# Side-chain requirements of a minibinder for FlgB

The site considered here on FlgB, a flagellar basal body rod protein from Deltaproteobacteria, is a mostly helical surface where nonpolar side chains lie among acidic and basic ones. A binder must cover the former while accommodating the latter, which are costly to remove from water without a partner. All structures and binding effects below come from computation, and none has been tested experimentally.

Target sequence: MKTDFTVSVLAKAMNLRLQKHSAIASNLANADTPGFRPRSVSFEESLQQAVERRDTRQLGGLQARIEITDDGVPRLDGNSVSVDKQMAEMTENSTVYSATAEFLRRKLGMIKRVIE

Starting minibinder, 94 residues: MRILLLALKLRDDDGDEIWYYIFKSGGDYYPVEIEVEDDEDDEDAYRAVVALYDMDGEDEDERVVRREVTIEVRSLDGLEEIAESLVEQYEEAQ

In silico complex, binder last:
Amino acid sequence: MKTDFTVSVLAKAMNLRLQKHSAIASNLANADTPGFRPRSVSFEESLQQAVERRDTRQLGGLQARIEITDDGVPRLDGNSVSVDKQMAEMTENSTVYSATAEFLRRKLGMIKRVIE
Amino acid sequence: MRILLLALKLRDDDGDEIWYYIFKSGGDYYPVEIEVEDDEDDEDAYRAVVALYDMDGEDEDERVVRREVTIEVRSLDGLEEIAESLVEQYEEAQ
Repeated sequence: MKTDFTVSVLAKAMNLRLQKHSAIASNLANADTPGFRPRSVSFEESLQQAVERRDTRQLGGLQARIEITDDGVPRLDGNSVSVDKQMAEMTENSTVYSATAEFLRRKLGMIKRVIE
Repeated sequence: MRILLLALKLRDDDGDEIWYYIFKSGGDYYPVEIEVEDDEDDEDAYRAVVALYDMDGEDEDERVVRREVTIEVRSLDGLEEIAESLVEQYEEAQ
């Protein structure tokens, strides 16, 4: 059974957004942990490359890259998490996830109508 | 000021292009889909259907296209700007 490439890309994009959400939640859970530095999640360049190459194997194996990136000047305890920044990123990531899910839903609806 | 949050340029199994954008402006989010097909009457042209979707519909039956245009273009290079223009026109009508 062959999955449509567009469907695969949209589904992977949603999966990567779930991974980003998890990292943001972890940053928020550690907003008061001494010395904690937030994790930043990136995947857009790798996703775009897999899309441009139409590489189904690269797409299927693609994982978000996690890096440590300070939100700003560390506090006296060494923690550099900005709660306001992390909350904003969580909201935006959730919204992009939902919009991507709508694109997927519409694509699946187009495929179903053609078959029927 | 509009910020681009997603840009995916895809070709489906039939060879048609489908592009997806998500713009952010004024605290709101604007998902745009562009379907590209060859113009049947002009081999040097493309027909693009640019559609802006509603993010406020929580019921699947109420998720609707807010604005849609069909245009003929000679190059795909400007389609992102066209998508952004559609969002701008929609915002001005609100």

Each variant is compared with the baseline, the best design up to that point. Substitutions always refer to the binder.

## The binder's sheet and the target helices

As far as binding the target goes, Y20P is predicted to be strongly detrimental. Binder Y20, on strand 2, spans target T6, L10 and F103, whereas proline reaches only F103. Proline also lacks the amide hydrogen used in strand pairing, so a disturbed sheet may compound the lost packing.

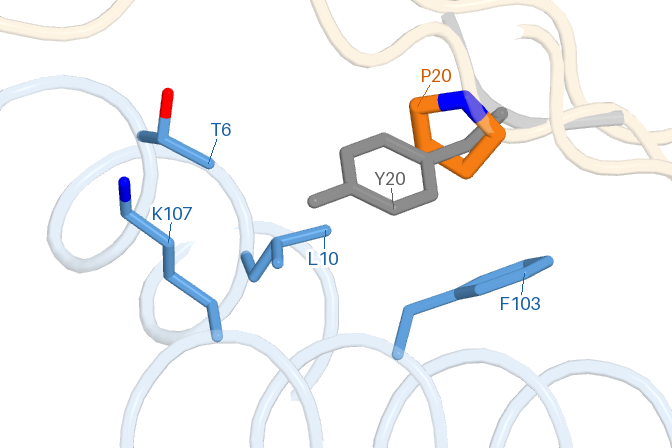
Y20P beside target T6, L10, F103 and K107, with the old side chain gray, the new one orange and target residues blue. Each close-up shows one of several predicted models, with close polar atoms joined by dashes; the discussion ignores those that don't recur across predictions.

Modeling suggests that, upon A7L+K24E+E33Q+M55I, the binder loses affinity. Its K24 and E33 give up salt bridges to target E92 and R106, respectively. In a loop, I55 keeps methionine's contact with target S98 but not A99, while L7 on strand 1 only grazes the target. The broken charge pairs are plausible causes, though neither is tested alone.

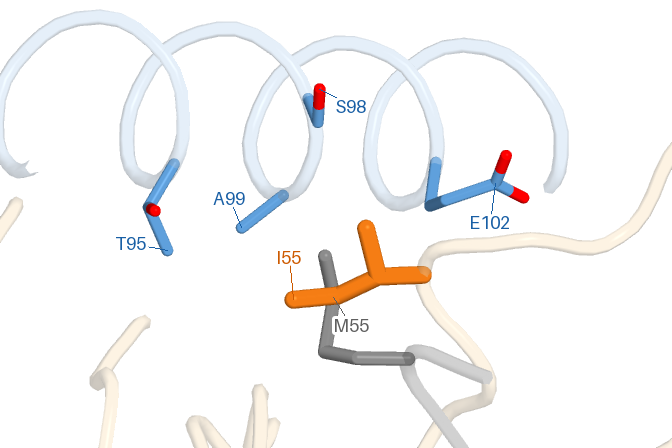
M55I with target T95, S98, A99 and E102.

For this binder, Y53E is expected to hinder binding severely. On strand 4, Y53 lies against target F103 and R106 and hydrogen-bonds to the arginine. With glutamate, the complex cannot be modeled reliably. An acid might seem suited to R106, but it probably cannot replace the ring's packing surface.

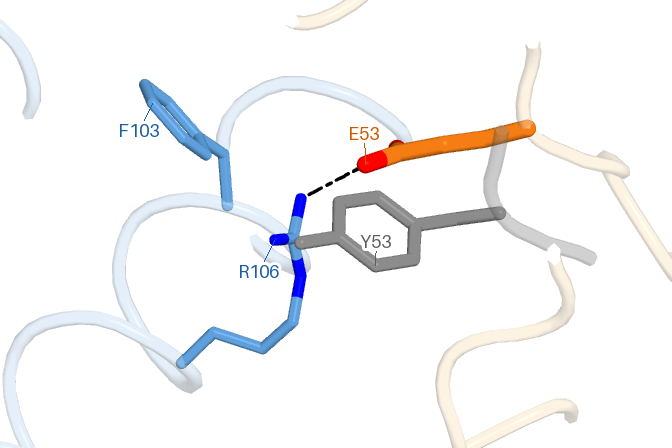
Y53E with target F103 and R106.

The computed annotation for A51D is affinity-neutral. Alanine at this strand 4 position has no persistent target contact, and aspartate forms a salt bridge with target R106. Binder E33 already pairs with that arginine, which may limit the value of another acid. The starting design remains the baseline.

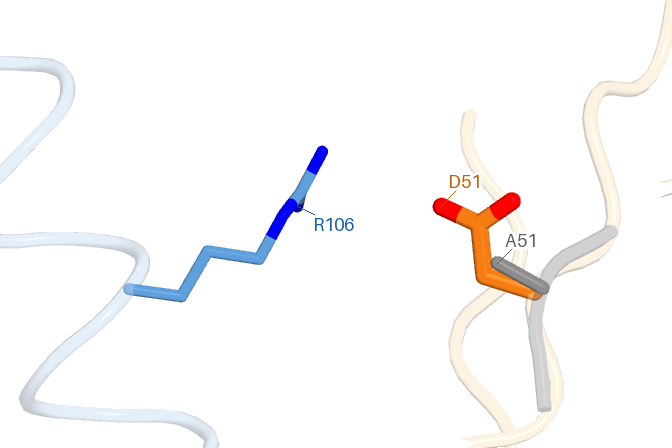
A51D with target R106.

Relative to the baseline, Y29Q makes the predicted interaction weaker. The strand 3 tyrosine covers target E92 and T95, but glutamine retains only T95. The salt bridge between binder K24 and target E92 also disappears, suggesting that the ring helps to organize this pair.

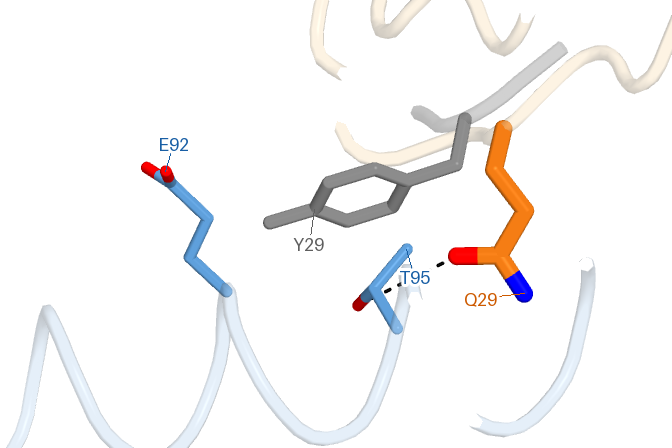
Y29Q with target E92 and T95.

## Strands 1 and 2 and their neighbors

In terms of predicted binding, L6F+L10I+Y20A+Y53F is strongly detrimental. Binder F6 still meets target F103, and I10 exchanges target V51 for F5. Binder F53 preserves the ring's packing but cannot hydrogen-bond to target R106, and A20 loses target T6 and L10. That last loss recalls Y20P, although the combination prevents assigning blame.

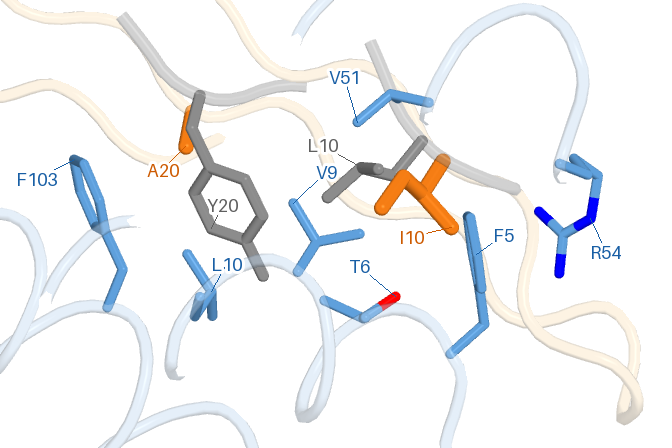
L10I and Y20A with target F5, T6, V9, L10, V51, R54 and F103.

Modeling indicates that K9M+D12S+Y20R+E60K costs the binder affinity, and the pose changes. Binder S12 lacks aspartate's salt bridge to target K107, R20 merely brushes target T6, and K60 leaves target R105. A backbone hydrogen bond from M9 to target Q48 apparently does not compensate. Arginine is likely a poor match for the largely nonpolar patch that Y20 covers.

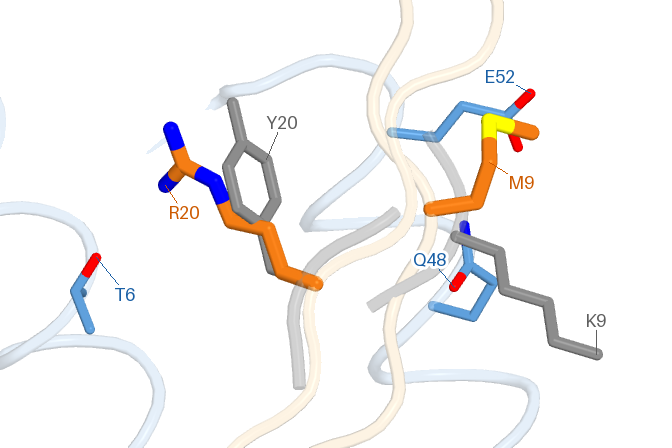
Y20R and K9M with target T6, Q48 and E52, the old binder superposed on the new pose.

For this binder, L6M+L10I+I22V+P31A is predicted to help binding. On strand 1, M6 reaches target V96 as well as F103, and I10 adds target F5 to T6, V9 and V51. The smaller V22 and A31 keep only target V96 and F103, respectively. Elsewhere, binder Y53 shifts its packing from target R106 to E102, and binder E68 pairs with R106. Flexible methionine and the removal of a proline from strand 3 may let the sheet seat better, but no contribution is isolated. This variant becomes the baseline.

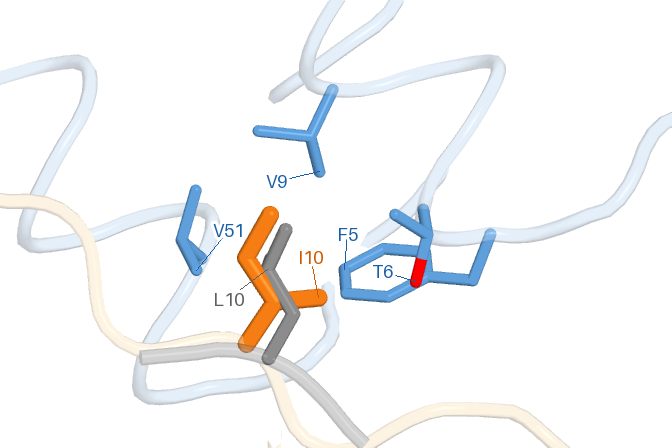
L10I with target F5, T6, V9 and V51.

The modeled annotation for D12R+A51I+M55K+E68W is affinity-reducing. Binder R12 forfeits aspartate's hydrogen bond to target T6 and its salt bridge to K107. Binder K55 leaves target S98 and A99, and W68 cannot replace glutamate's pairing with target R106. New packing of I51 against R106 seems insufficient to offset these losses.

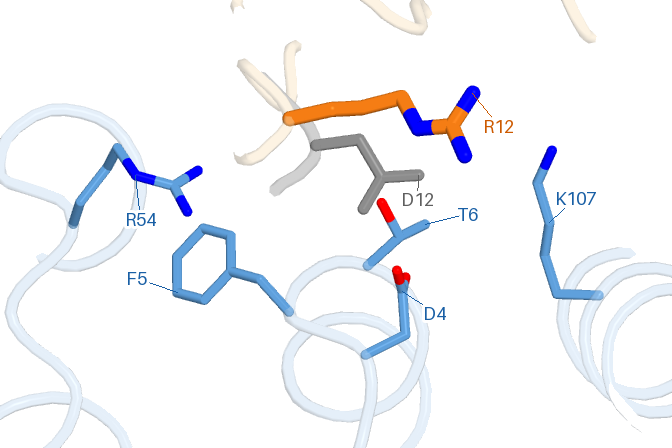
D12R with target D4, F5, T6, R54 and K107.

Compared with the baseline, Y20V weakens the computed interaction. Valine keeps target F103 but falls short of T6 and L10. Because valine suits a strand well, this result points to lost reach, and implies that backbone disruption is only part of the problem with proline.

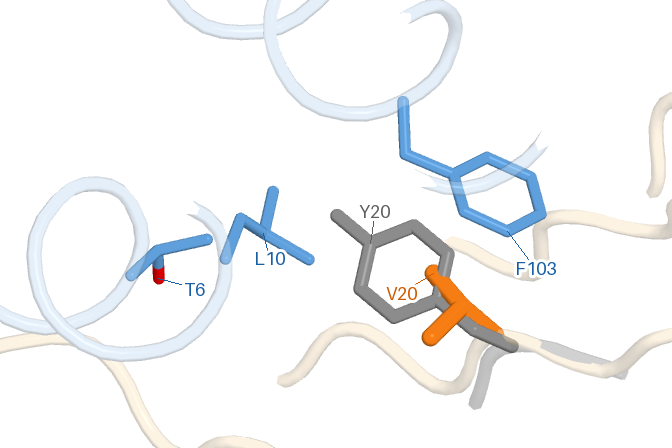
Y20V with target T6, L10 and F103.

## The charged rim and the adjoining nonpolar face

Where binding is concerned, A51D on the current baseline is predicted to be beneficial. Alanine only skims target R106, whereas aspartate forms a salt bridge with it. Binder K24 gains packing on target E92, and binder R67 packs on R106 despite their shared charge. The same substitution is neutral in the starting design, so its value presumably depends on the rearranged surroundings of R106. D51 is carried forward into the new baseline.

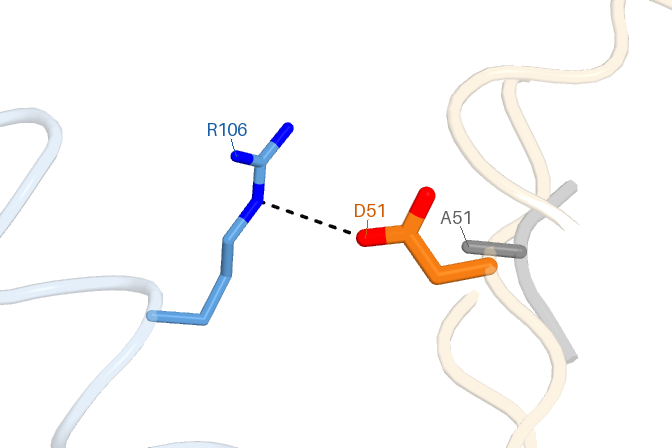
A51D with target R106.

Modeling suggests a large loss of affinity upon L5V+D12K+Y20R+E68I. No dependable pose emerges, so the new contacts are unknown. In the baseline, L5 rests on target E92 and V96, Y20 spans its nonpolar patch, and D12 and E68 pair with target K107 and R106. Disturbing all these regions together may leave too little to orient the binder.

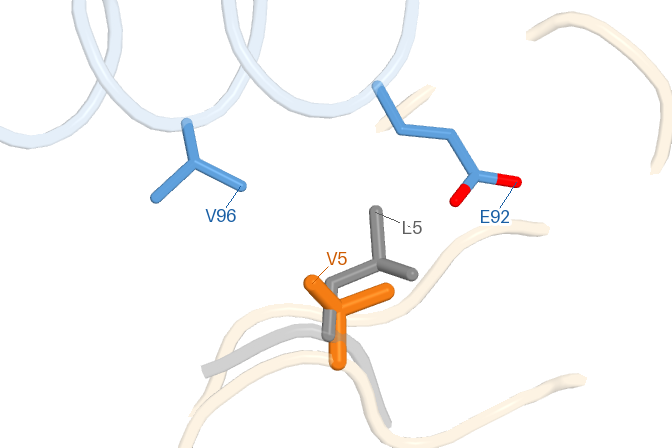
L5V with target E92 and V96, the variant superposed on the earlier design's pose.

For this binder, M6E is expected to hinder binding. Glutamate keeps target V96 and gains a salt bridge to target R17, but loses methionine's contact with F103. Hydrogen bonds from binder D12 and D13 to the target also vanish. The new ion pair probably fails to repay the cost of placing a charge on this nonpolar surface.

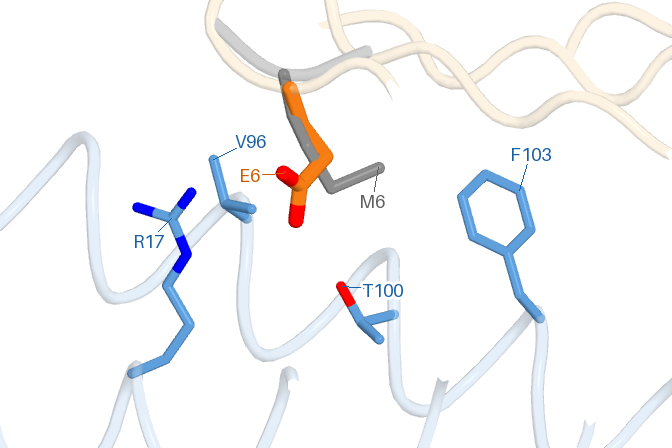
M6E with target R17, V96, T100 and F103.

The predicted annotation for I10F is affinity-reducing. Phenylalanine retains target F5, T6 and V9 and adds V51, which isoleucine does not reach in this baseline. However, binder D12 loses its bonds to target T6 and K107. The bulkier ring may displace this end of strand 1, and new hydrogen bonds elsewhere do not appear to make up for it.

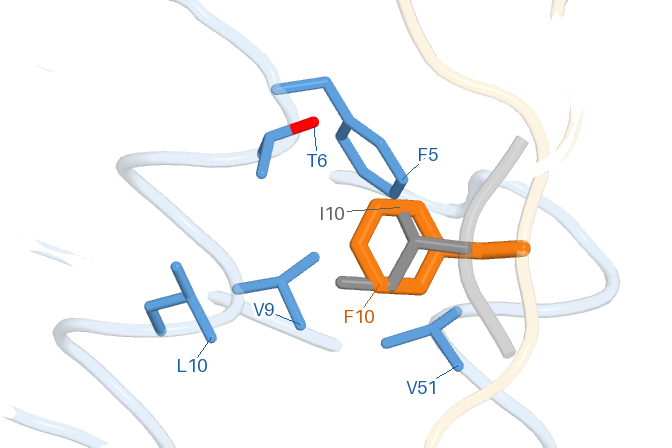
I10F with target F5, T6, V9, L10 and V51.

Relative to the baseline, R67W makes the modeled interaction weaker. On strand 5, R67 lies against target R106, while tryptophan finds no lasting contact. Although a like-charge pairing is removed, so are the salt bridges from binder R63 to target E102 and from binder E68 to R106. The arginine may therefore support the surrounding charge network.

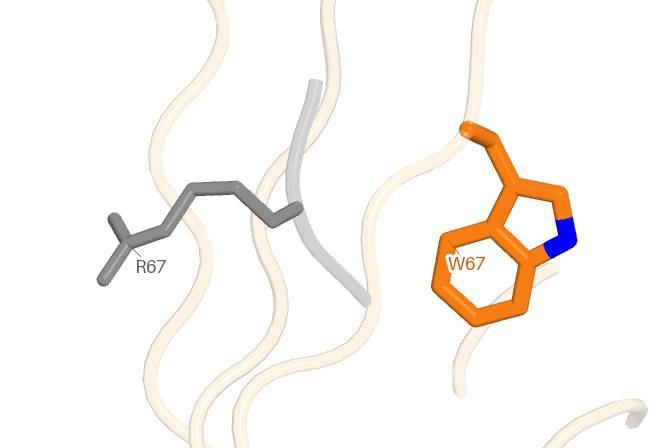
R67W, with the old binder superposed on the new pose and no target residue near enough to draw.

As far as predicted binding goes, E68Y is detrimental. Glutamate's salt bridge to target R106 gives way to a glancing tyrosine contact, and binder R67 no longer packs there. Binder E33 pairs with R106 instead, but the result suggests that an acid at position 68 is still preferred.

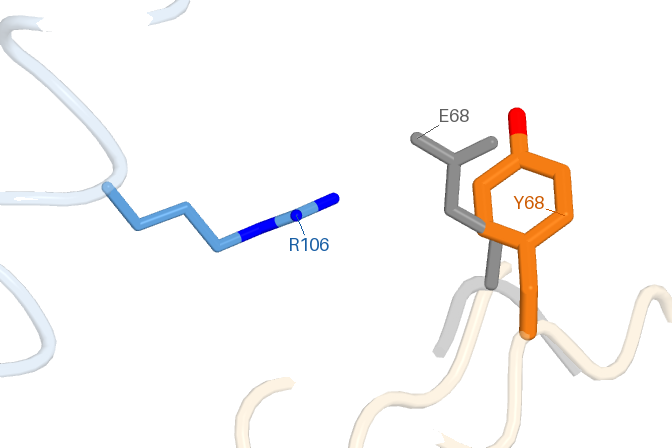
E68Y with target R106.

According to modeling, the binder loses much affinity upon L5N+D12Y+A31Y+R67Y. Binder N5 hydrogen-bonds to target E92 but loses V96. Y12 keeps a hydrogen bond to target T6 and meets K2, but surrenders the K107 salt bridge. Y31 spreads over target A99, E102 and F103, while Y67 leaves R106. With gains and losses mixed, the contacts do not readily explain so large a decline.

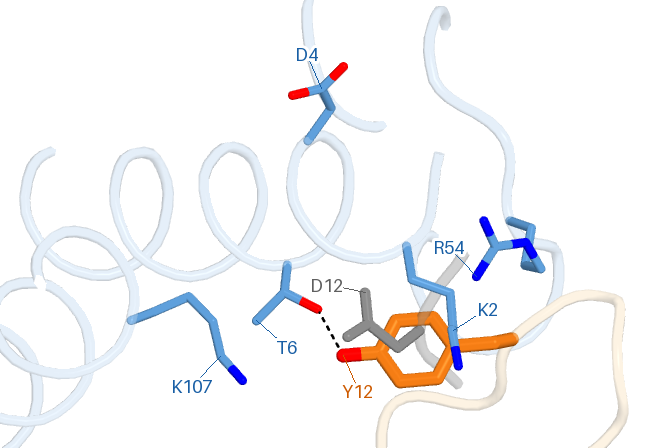
D12Y with target K2, D4, T6, R54 and K107.

## The flanks of the interface

For this binder, L8F is predicted to be binding-neutral. On strand 1, leucine touches target L47, and phenylalanine extends to A13 and Q48 as well. Meanwhile, binder V22 loses target V96 and binder D12 loses its hydrogen bond to target T6, so the changes may cancel. L8 is retained.

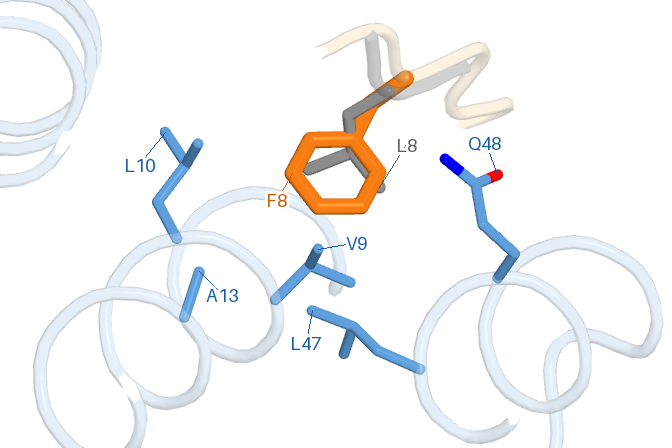
L8F with target V9, L10, A13, L47 and Q48.

The computed annotation for E60K is affinity-neutral. In this baseline, the loop residue E60 sits against the like-charged target E102. Lysine removes that apparent repulsion but scarcely contacts E102, and binder E68 loses its salt bridge to target R106. Reversing the charge seems to offer little without a well-placed partner, and E60 stays.

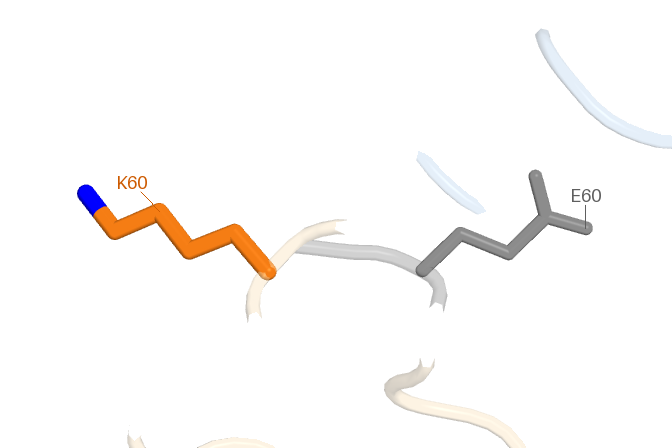
E60K, with the old binder superposed on the new pose and no target residue near enough to draw.

## The interface as a whole

The best design carries L6M+L10I+I22V+P31A+A51D. It is predicted to bind far better than the starting design, and its interface is modeled with confidence.

Final sequence: MRILLMALKIRDDDGDEIWYYVFKSGGDYYAVEIEVEDDEDDEDAYRAVVDLYDMDGEDEDERVVRREVTIEVRSLDGLEEIAESLVEQYEEAQ

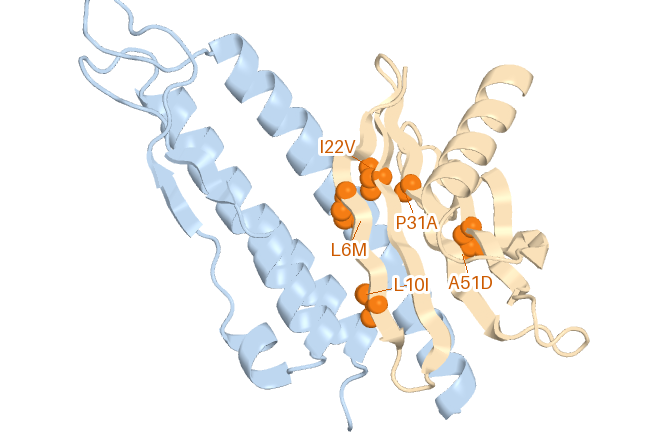
The final complex, with the target pale blue, the binder pale orange and side chains that differ from the start as orange spheres.

The predictions favor aromatic side chains at the binder positions that carry the interface: Y20 across target T6, L10 and F103, Y53 against F103, and Y29 over E92 and T95. Between them, the models favor aliphatic packing, with methionine at position 6 on target V96 and F103 and isoleucine at 10 on target F5, T6 and V9. The small V22 and A31 are supported only as part of that combination, while position 8 tolerates leucine or phenylalanine.

At the rim, the predictions favor acids at binder positions 51 and 68 for target R106, with R67 retained alongside. Less directly, they support binder D12 facing target K107 and binder K24 facing target E92. They disfavor shortening Y20, replacing Y29 with glutamine, putting an acid at position 6 or 53, and introducing aromatic bulk at 10, 67 or 68. An added salt bridge or larger ring is expected to offer little when it comes at the expense of established packing or neighboring polar bonds.